Changing a nanobody against a FixH family protein

The target was a FixH family protein from Actinomycetota: MVVSEPDPAYDVELQDIPSTRVIAYRLAVTRNGEPVTGAQVCLSADMTGMSAMGVTDDAVEVDTGIYEVAVRFAMAGPWDGTVLVSEGGAEPIAVPLSFDVSR

The starting nanobody, numbered sequentially along its chain: EVQLVESGGGVVQPGGSLRLSCVASRIIVRRSIMAWYRQTPGNQRDWLATIFGESFLAYADSVKGRFTVSRDNAKNTVYLQMNSLRPEDTALYYCRDREDDYWGQGTLVTVSS

Predicted structure:
């Protein structure tokens, strides 16, 4: 059972097609449909069922509400991730992502 | 199931320091959203700090600059370094995996002269 409820006002969209050959990925972060700027953002992801294969990176805001992480997904297949978003002073919000990584 | 054991609390004078420890079992702290909270009688638990990923660190304004969260992945342990302690920091301190419904017994910190 999930103890902390996600804040449903936040949304994160992965704007690049995940592949084993791409090392930079943009995350669009919105709250109630508006871009979230100036936040602290981190992605952590693991291949489904293989937690030892995980990647983690702190994002850099590269445009209004667009955060870039530098990660390399080592294997194609399903991955589960979490994006943590903090707008200062308040407890960070966890946003789940699931995606398929292509070769 | 998940077990989190807090320790390191005690009695300290104002301006003093303490380091709290949180030893985890059945989760991997490196891959978890780990956070510290505190509670005084009759009040809600207050969030203090979160550590996640490689270097994601976030702090409540009331403790920023005085408290530092860290972890030792080899020992599966999370720490809270508390400096410049004040009487209002007196509380029961808990660590938690944010996605877990478990609250341990905590570790008591008393700041008084």
């Amino acid at each position: 059972m999930v103890v902390s409820e996600p804040d449903p006002a936040y949304d994160v969209e992965l704007q690049d097609i995940p592949s084993t050959r791409v090392i930079a990925y943009r995350l669009a972060v919105t709250r109630n449909g508006e871009p979230v700027t100036g936040a602290q953002v981190c992605l952590s992801a693991d291949m489904t069922g293989m937690s030892a294969m995980g990647v983690t990176d702190d994002a850099v805001e590269v445009d209004t509400g667009i955060y870039e992480v530098a990660v390399r997904f080592a294997m194609a297949g399903p991955w589960d991730g979490t994006v943590l978003v903090s707008e200062g002073g308040a407890e960070p919000i966890a946003v789940p992502l699931s995606f398929d990584v292509s070769r | 199931e998940v077990q989190l054991v807090e320790s390191g609390g005690g009695v300290v004078q104002p301006g003093g320091s303490l380091r709290l420890s949180c030893v985890a079992s059945r989760i991997i702290v490196r891959r978890s959203i780990m956070a510290w909270y505190r509670q005084t009688p009759g009040n809600q638990r207050d969030w203090l700090a979160t550590i996640f990923g490689e270097s994601f660190l976030a702090y409540a304004d009331s403790v920023k600059g005085r408290f530092t969260v860290s972890r030792d992945n080899a020992k599966n342990t999370v720490y809270l370094q508390m400096n410049s302690l004040r009487p209002e920091d007196t509380a029961l301190y808990y660590c938690r995996d944010r996605e877990d419904d478990y609250w341990g017994q905590g570790t008591l910190v008393t700041v008084s002269s």

Every structure described here, and every gain, loss or tie in binding, is a computational estimate rather than a measurement.

Round 1 tested F56→L/R96→I on the starting design, the first incumbent. Status: predicted affinity diminished. In CDR2, F56 had lain against the target's Q40, V41, C42, L84, S86 and P92, and the smaller leucine gave up V41, C42 and P92. Neither residue at CDR3 position 96 held a steady contact. Elsewhere, binder E99 gained a hydrogen bond to target T82, while Y37 stopped resting against target E91. Losing the broad aromatic ring was a plausible cause.

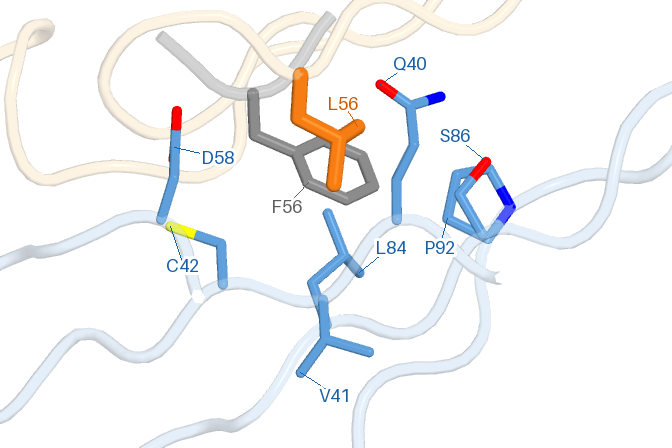
F56→L near target Q40, V41, C42, L84 and P92, with the old side chain in gray, the new one in orange and target residues in blue. These views use one predicted model apiece and draw its polar contacts as dashes; the text goes by what most predictions agree on, which may be fewer bonds.

Round 2's G53→D/F56→L was worth a look, because it sharply impaired predicted binding. The variant could not be placed reliably on the target. G53 in CDR2 had only grazed target C42 and T56. Aspartate added bulk and negative charge near the target's acidic D57 and D58, which may have compounded the loss of the ring at binder position 56.

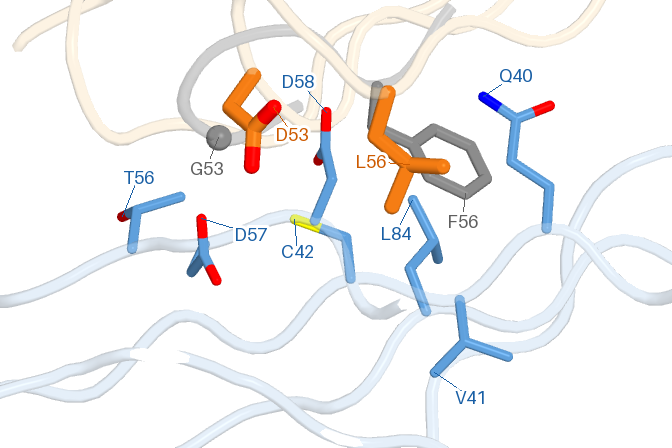
G53→D/F56→L laid onto the incumbent's pose, near target C42, T56, D57 and D58.

What happened to predicted binding with R31→Y/T50→P, in round 3, was that it fell steeply. No trustworthy pose emerged. R31 in CDR1 had formed a salt bridge with target D46 and hydrogen bonds to the backbone of S51 and A52, while T50 in CDR2 had rested on target P92. Tyrosine removed the positive charge and proline restricted the backbone, so either could have been responsible.

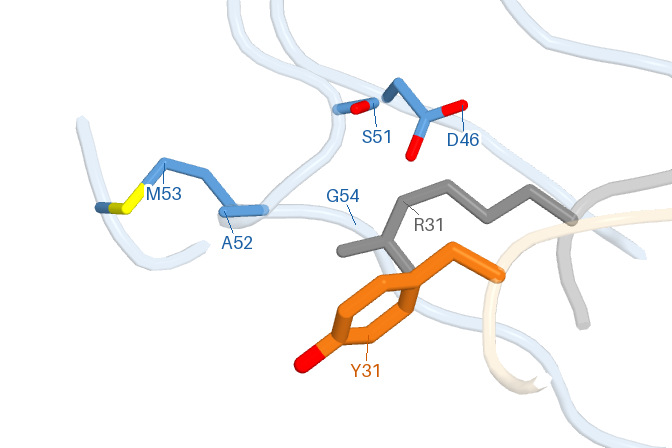
R31→Y beside target D46, S51 and A52.

Round 4 tried I28→V/T50→F. Status: modelled affinity dropped far below the incumbent's. The binding pose was again uncertain. I28 in CDR1 had no lasting contact, and valine was a mild substitute. Suspicion therefore fell on binder position 50, where a phenyl ring may have been too large for the space beside target P92.

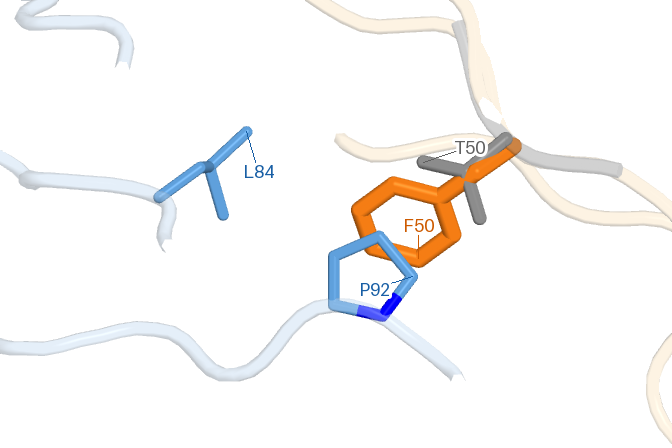
T50→F beside target L84 and P92.

In round 5, L57→K/A58→L merited attention because it weakened predicted binding. In CDR2, L57 had hydrogen-bonded to target Q40 through its backbone, and A58 had touched target P92. Lysine could in principle keep a backbone bond, so crowding by leucine was one possibility, but the variant's placement was too doubtful to tell.

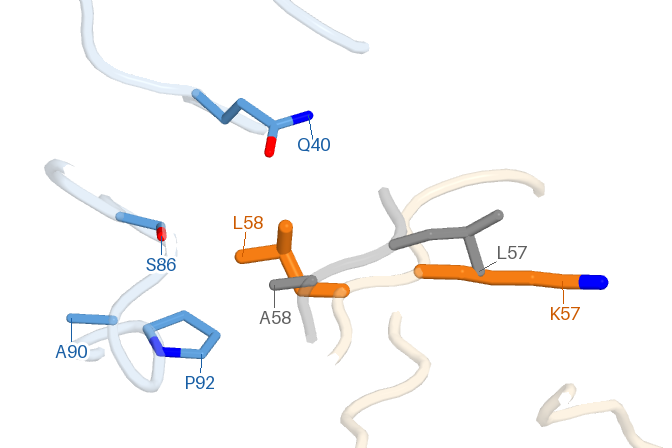
L57→K/A58→L near target Q40, S86, A90 and P92.

With R31→K/E99→S in round 6, predicted binding went up. K31 kept a hydrogen bond to the backbone of target S51 but lost arginine's links to D46 and A52. In CDR3, E99 had brushed target M1, V2, V3 and T82, and serine made no steady contact. These contacts did not explain the gain, though removing a negative charge facing an acidic target may have helped. Both changes were carried forward in the new incumbent.

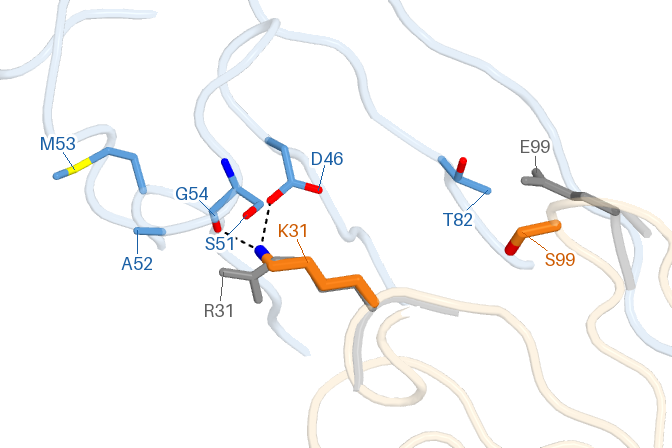
R31→K/E99→S with target D46, S51, A52 and T82.

Round 7 introduced K31→L/F56→Y. Status: computed affinity was greatly diminished. The model found no dependable arrangement for the complex. Leucine could not supply the side-chain hydrogen bond from K31 to target S51, whereas tyrosine retained the ring that had covered target Q40, C42, L84, S86 and P92. Position 31 was the likelier culprit, although the pair did not isolate it.

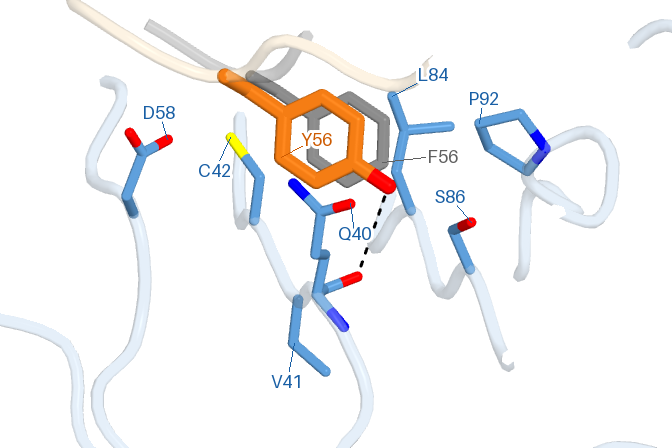
F56→Y among target Q40, C42, L84, S86 and P92.

Round 8's T50→V/F52→H was instructive, because it left predicted binding about where it was. Valine, similar in shape to threonine, still met target P92. F52 in CDR2 had leaned on target C42, S44 and L84; histidine kept L84 and hydrogen-bonded to S44. The polar bond may have offset the lost packing. Neither change was kept.

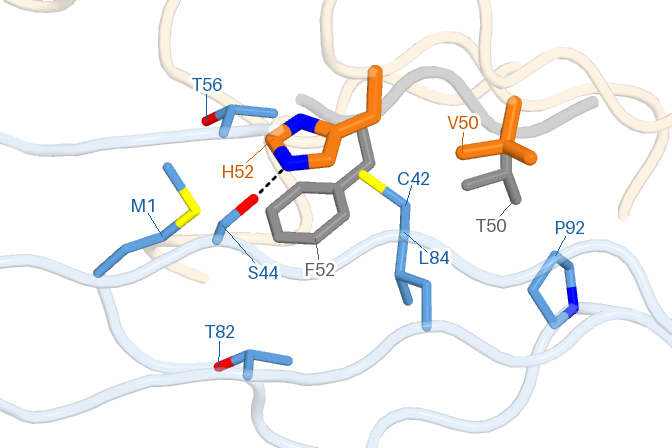
T50→V/F52→H near target C42, S44, L84 and P92.

In round 9, what happened with I33→L/F52→L was that predicted binding rose. L33 in CDR1 touched target L84 as isoleucine had, and L52 kept L84 while releasing C42 and S44. The binder's framework W47 gained contact with target G89, and F56 lost target S86. The leucines perhaps fitted better around the hydrophobic L84, though neither could be credited alone. This variant became the incumbent.

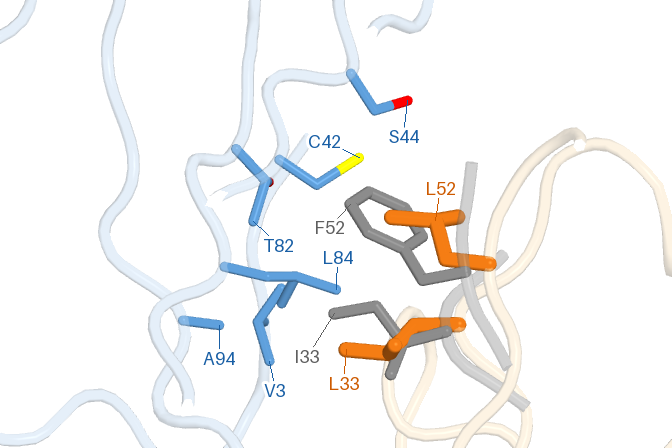
I33→L/F52→L around target V3, C42, S44 and L84.

Round 10 made the changes K31→H/R98→Q. Status: expected affinity fell far short of the incumbent's. The pose could no longer be trusted. R98 in CDR3 had formed a salt bridge with target E91 and a hydrogen bond to the backbone of P92, and K31 had bonded to target S51. Both replacements were shorter and largely uncharged, probably a poor match for this acidic surface.

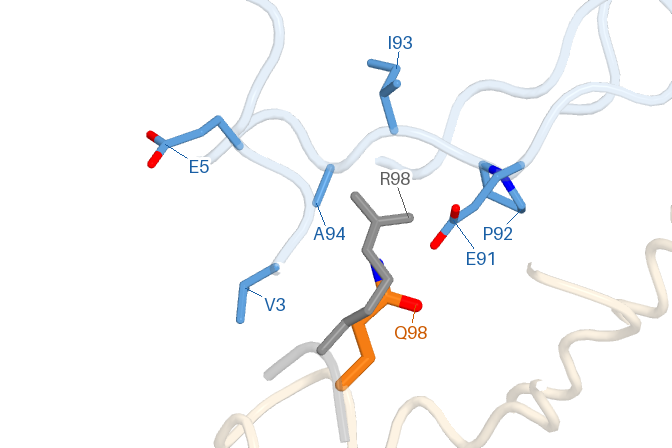
R98→Q beside target E5, E91 and P92.

T50→S/L57→Y, in round 11, deserved a look because it did not appreciably move predicted binding. Serine still reached target P92, and tyrosine preserved the backbone hydrogen bond to target Q40. This suggested that binder position 50 accepted various small residues and that position 57 worked mainly through its main chain. The incumbent stayed.

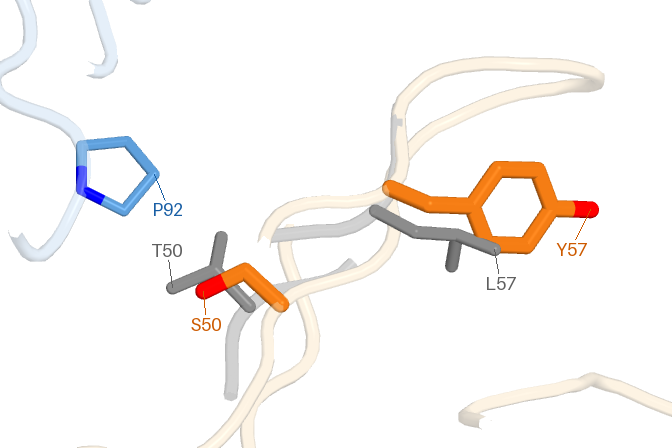
T50→S/L57→Y with target P92.

Under round 12's L57→F/R96→K, modelled binding went down. F57 maintained the backbone bond to target Q40. In the incumbent, R96 had come to form a salt bridge with target E5, and lysine made no stable contact in its place. Charge alone was apparently insufficient, perhaps because the bridge needed arginine's reach and broad guanidinium group.

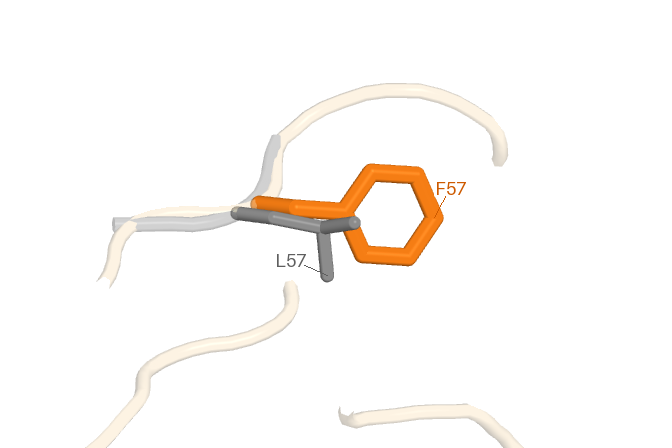
L57→F, with no target residue close enough to be drawn.

Round 13 combined L57→F/S99→A. Status: predicted affinity was essentially retained. The backbone bond to target Q40 survived, alanine touched target M1 as serine now did, and binder R98 added packing against target E91. Since F57 was tolerated here, the previous round's loss probably came from R96→K. The incumbent was unchanged.

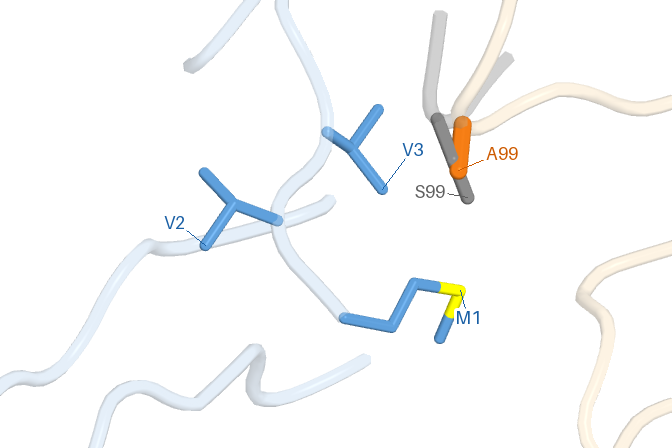
S99→A beside target M1, V2 and V3.

Round 14's F56→Y/A58→V repaid a look, because it improved predicted binding. Y56 kept the ring's contacts with target Q40, C42, L84 and P92 and extended them to V41 and D58. It also hydrogen-bonded to the backbone of target Q40 and, through its own backbone, to target D58. Binder V58 reached target Q40 and S86 as well as P92, apparently filling space that alanine had left empty. Both changes passed into the new incumbent. Tyrosine's presence here also strengthened the case against K31→L in round 7.

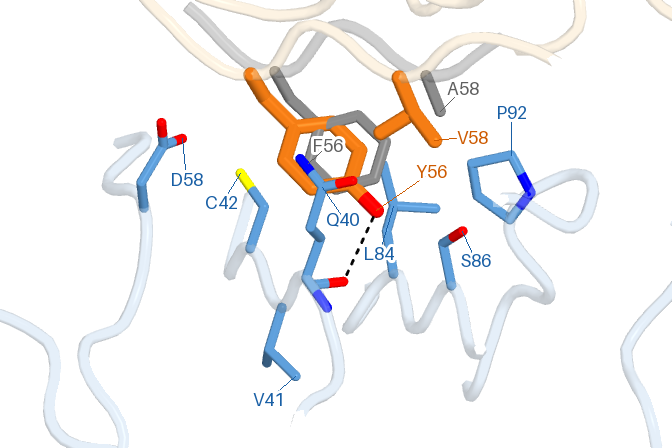
F56→Y/A58→V among target Q40, V41, C42, D58, S86 and P92.

What R98→K/S99→G did in round 15 was to lower computed binding. Lysine kept the salt bridge with target E91 but lost the hydrogen bond to the backbone of P92, suggesting that arginine's ability to serve both partners mattered. Serine had only skimmed target M1, V2 and V3, and glycine skimmed just V3, possibly also loosening the loop. A close approach between binder D101 and target E5, both negative, disappeared without rescuing the variant.

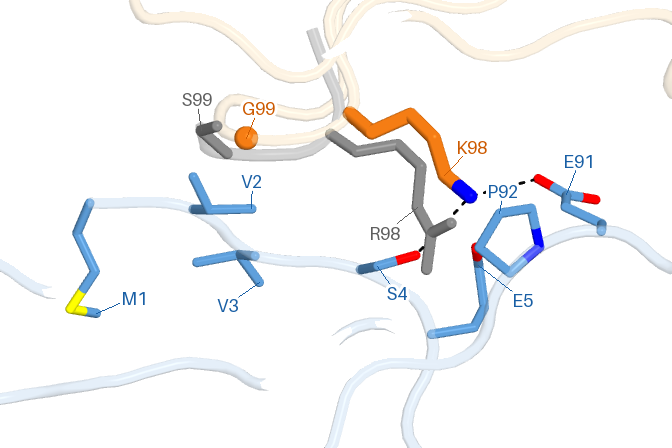
R98→K/S99→G near target V3, E5, E91 and P92.

Round 16 tested K31→Q/L33→Y. Status: predicted affinity was much lower than the incumbent's. K31 had by then only lightly touched target M1, S51 and A52, and glutamine held no steady contact. Y33 stayed on target L84 but exchanged V3 for V2. Binder L52 lost target L84, R96 lost its bridge to E5, and R98 lost its bond to P92. Such widespread losses suggested that the bulky ring had pushed the surfaces out of alignment, though the missing charge at 31 may have contributed.

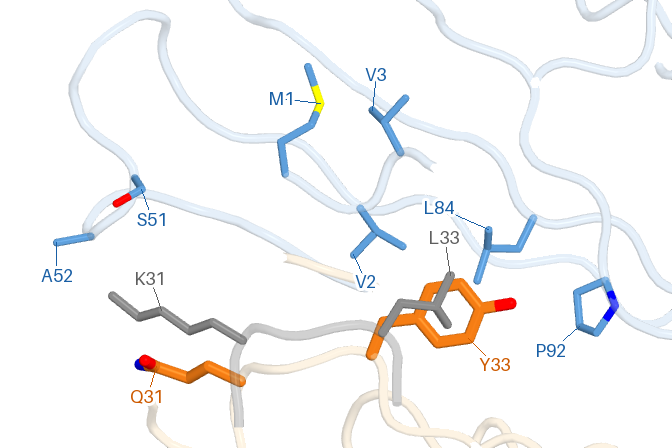
K31→Q/L33→Y near target V2, V3, S51, A52 and L84.

In round 17, Y59→S/R98→S was notable because it severely impaired modelled binding. Position 59 in CDR2 was at the fringe, just brushing target G89 with either residue. S98, however, lost both the bridge to target E91 and the bond to P92, and merely grazed S4. Binder L52 also came away from target L84, and easing the repulsion between binder D101 and target E5 did not compensate. The missing arginine was the likeliest cause.

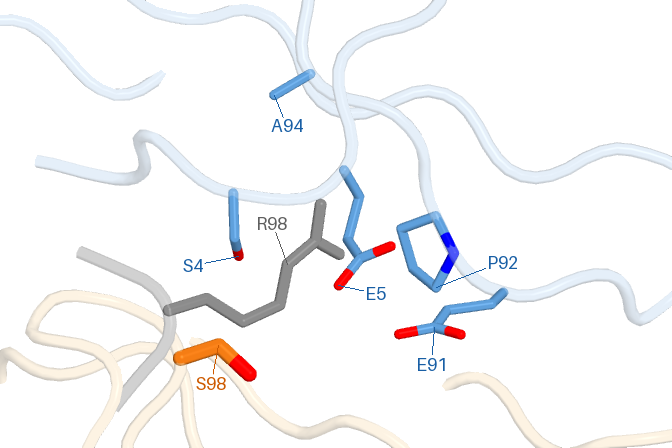
R98→S with target S4, E5, E91 and P92.

With L33→G/S99→E in round 18, predicted binding dropped sharply. No reliable pose remained. Glycine removed the side chain that had nestled against target V3 and L84, probably leaving a cavity. Glutamate restored a negative charge beside the target's N-terminal residues, but earlier designs had docked with E99, so the loss of L33 was the stronger suspect.

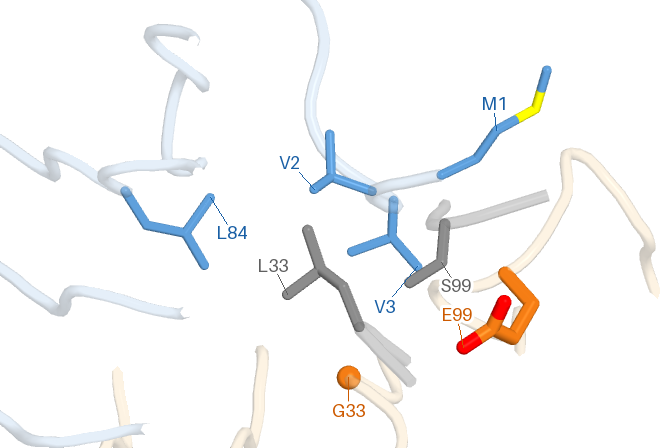
L33→G/S99→E beside target M1, V2, V3 and L84.

The best design overall was the incumbent from round 14, carrying R31→K/I33→L/F52→L/F56→Y/A58→V/E99→S. Its interface was modelled with confidence, and it was predicted to bind far better than the starting nanobody.

Its sequence was: EVQLVESGGGVVQPGGSLRLSCVASRIIVRKSLMAWYRQTPGNQRDWLATILGESYLVYADSVKGRFTVSRDNAKNTVYLQMNSLRPEDTALYYCRDRSDDYWGQGTLVTVSS

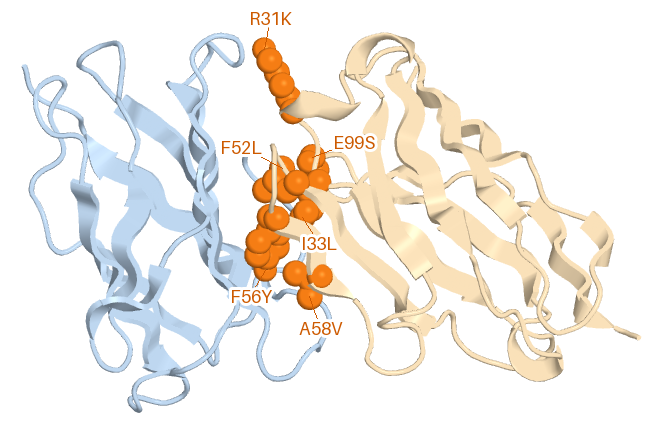
The whole final complex, with the target in pale blue, the binder in pale orange and the side chains that differ from the start as orange spheres.

Against this target, the predictions favored a closely fitted hydrophobic center around L84 and P92. Leucines at binder positions 33 and 52 covered L84, and a small residue at 50 and valine at 58 met P92. Binder position 56 suited an aromatic ring, with tyrosine in the best design both packing and hydrogen-bonding along the target's Q40 to C42 stretch. Position 57 contributed its backbone and tolerated leucine, phenylalanine or tyrosine. Never varied, binder W47 lay along target G89 to P92, Y37 hydrogen-bonded to target E91, and S55 to target D58.

Around that center, the predictions favored positive charge: arginine at binder position 98 for target E91 and the P92 backbone, and arginine at 96 for target E5, with lysine an apparently weaker substitute at both. Position 31 did best with lysine or arginine, although its contacts did not fully explain why, and 99 with a small neutral serine or alanine. The changes to avoid, judging from variants that all carried paired changes, were proline or a large ring at 50, glycine or tyrosine at 33, leucine at 56, aspartate at 53, and loss of the basic side chains at 31, 96 and 98.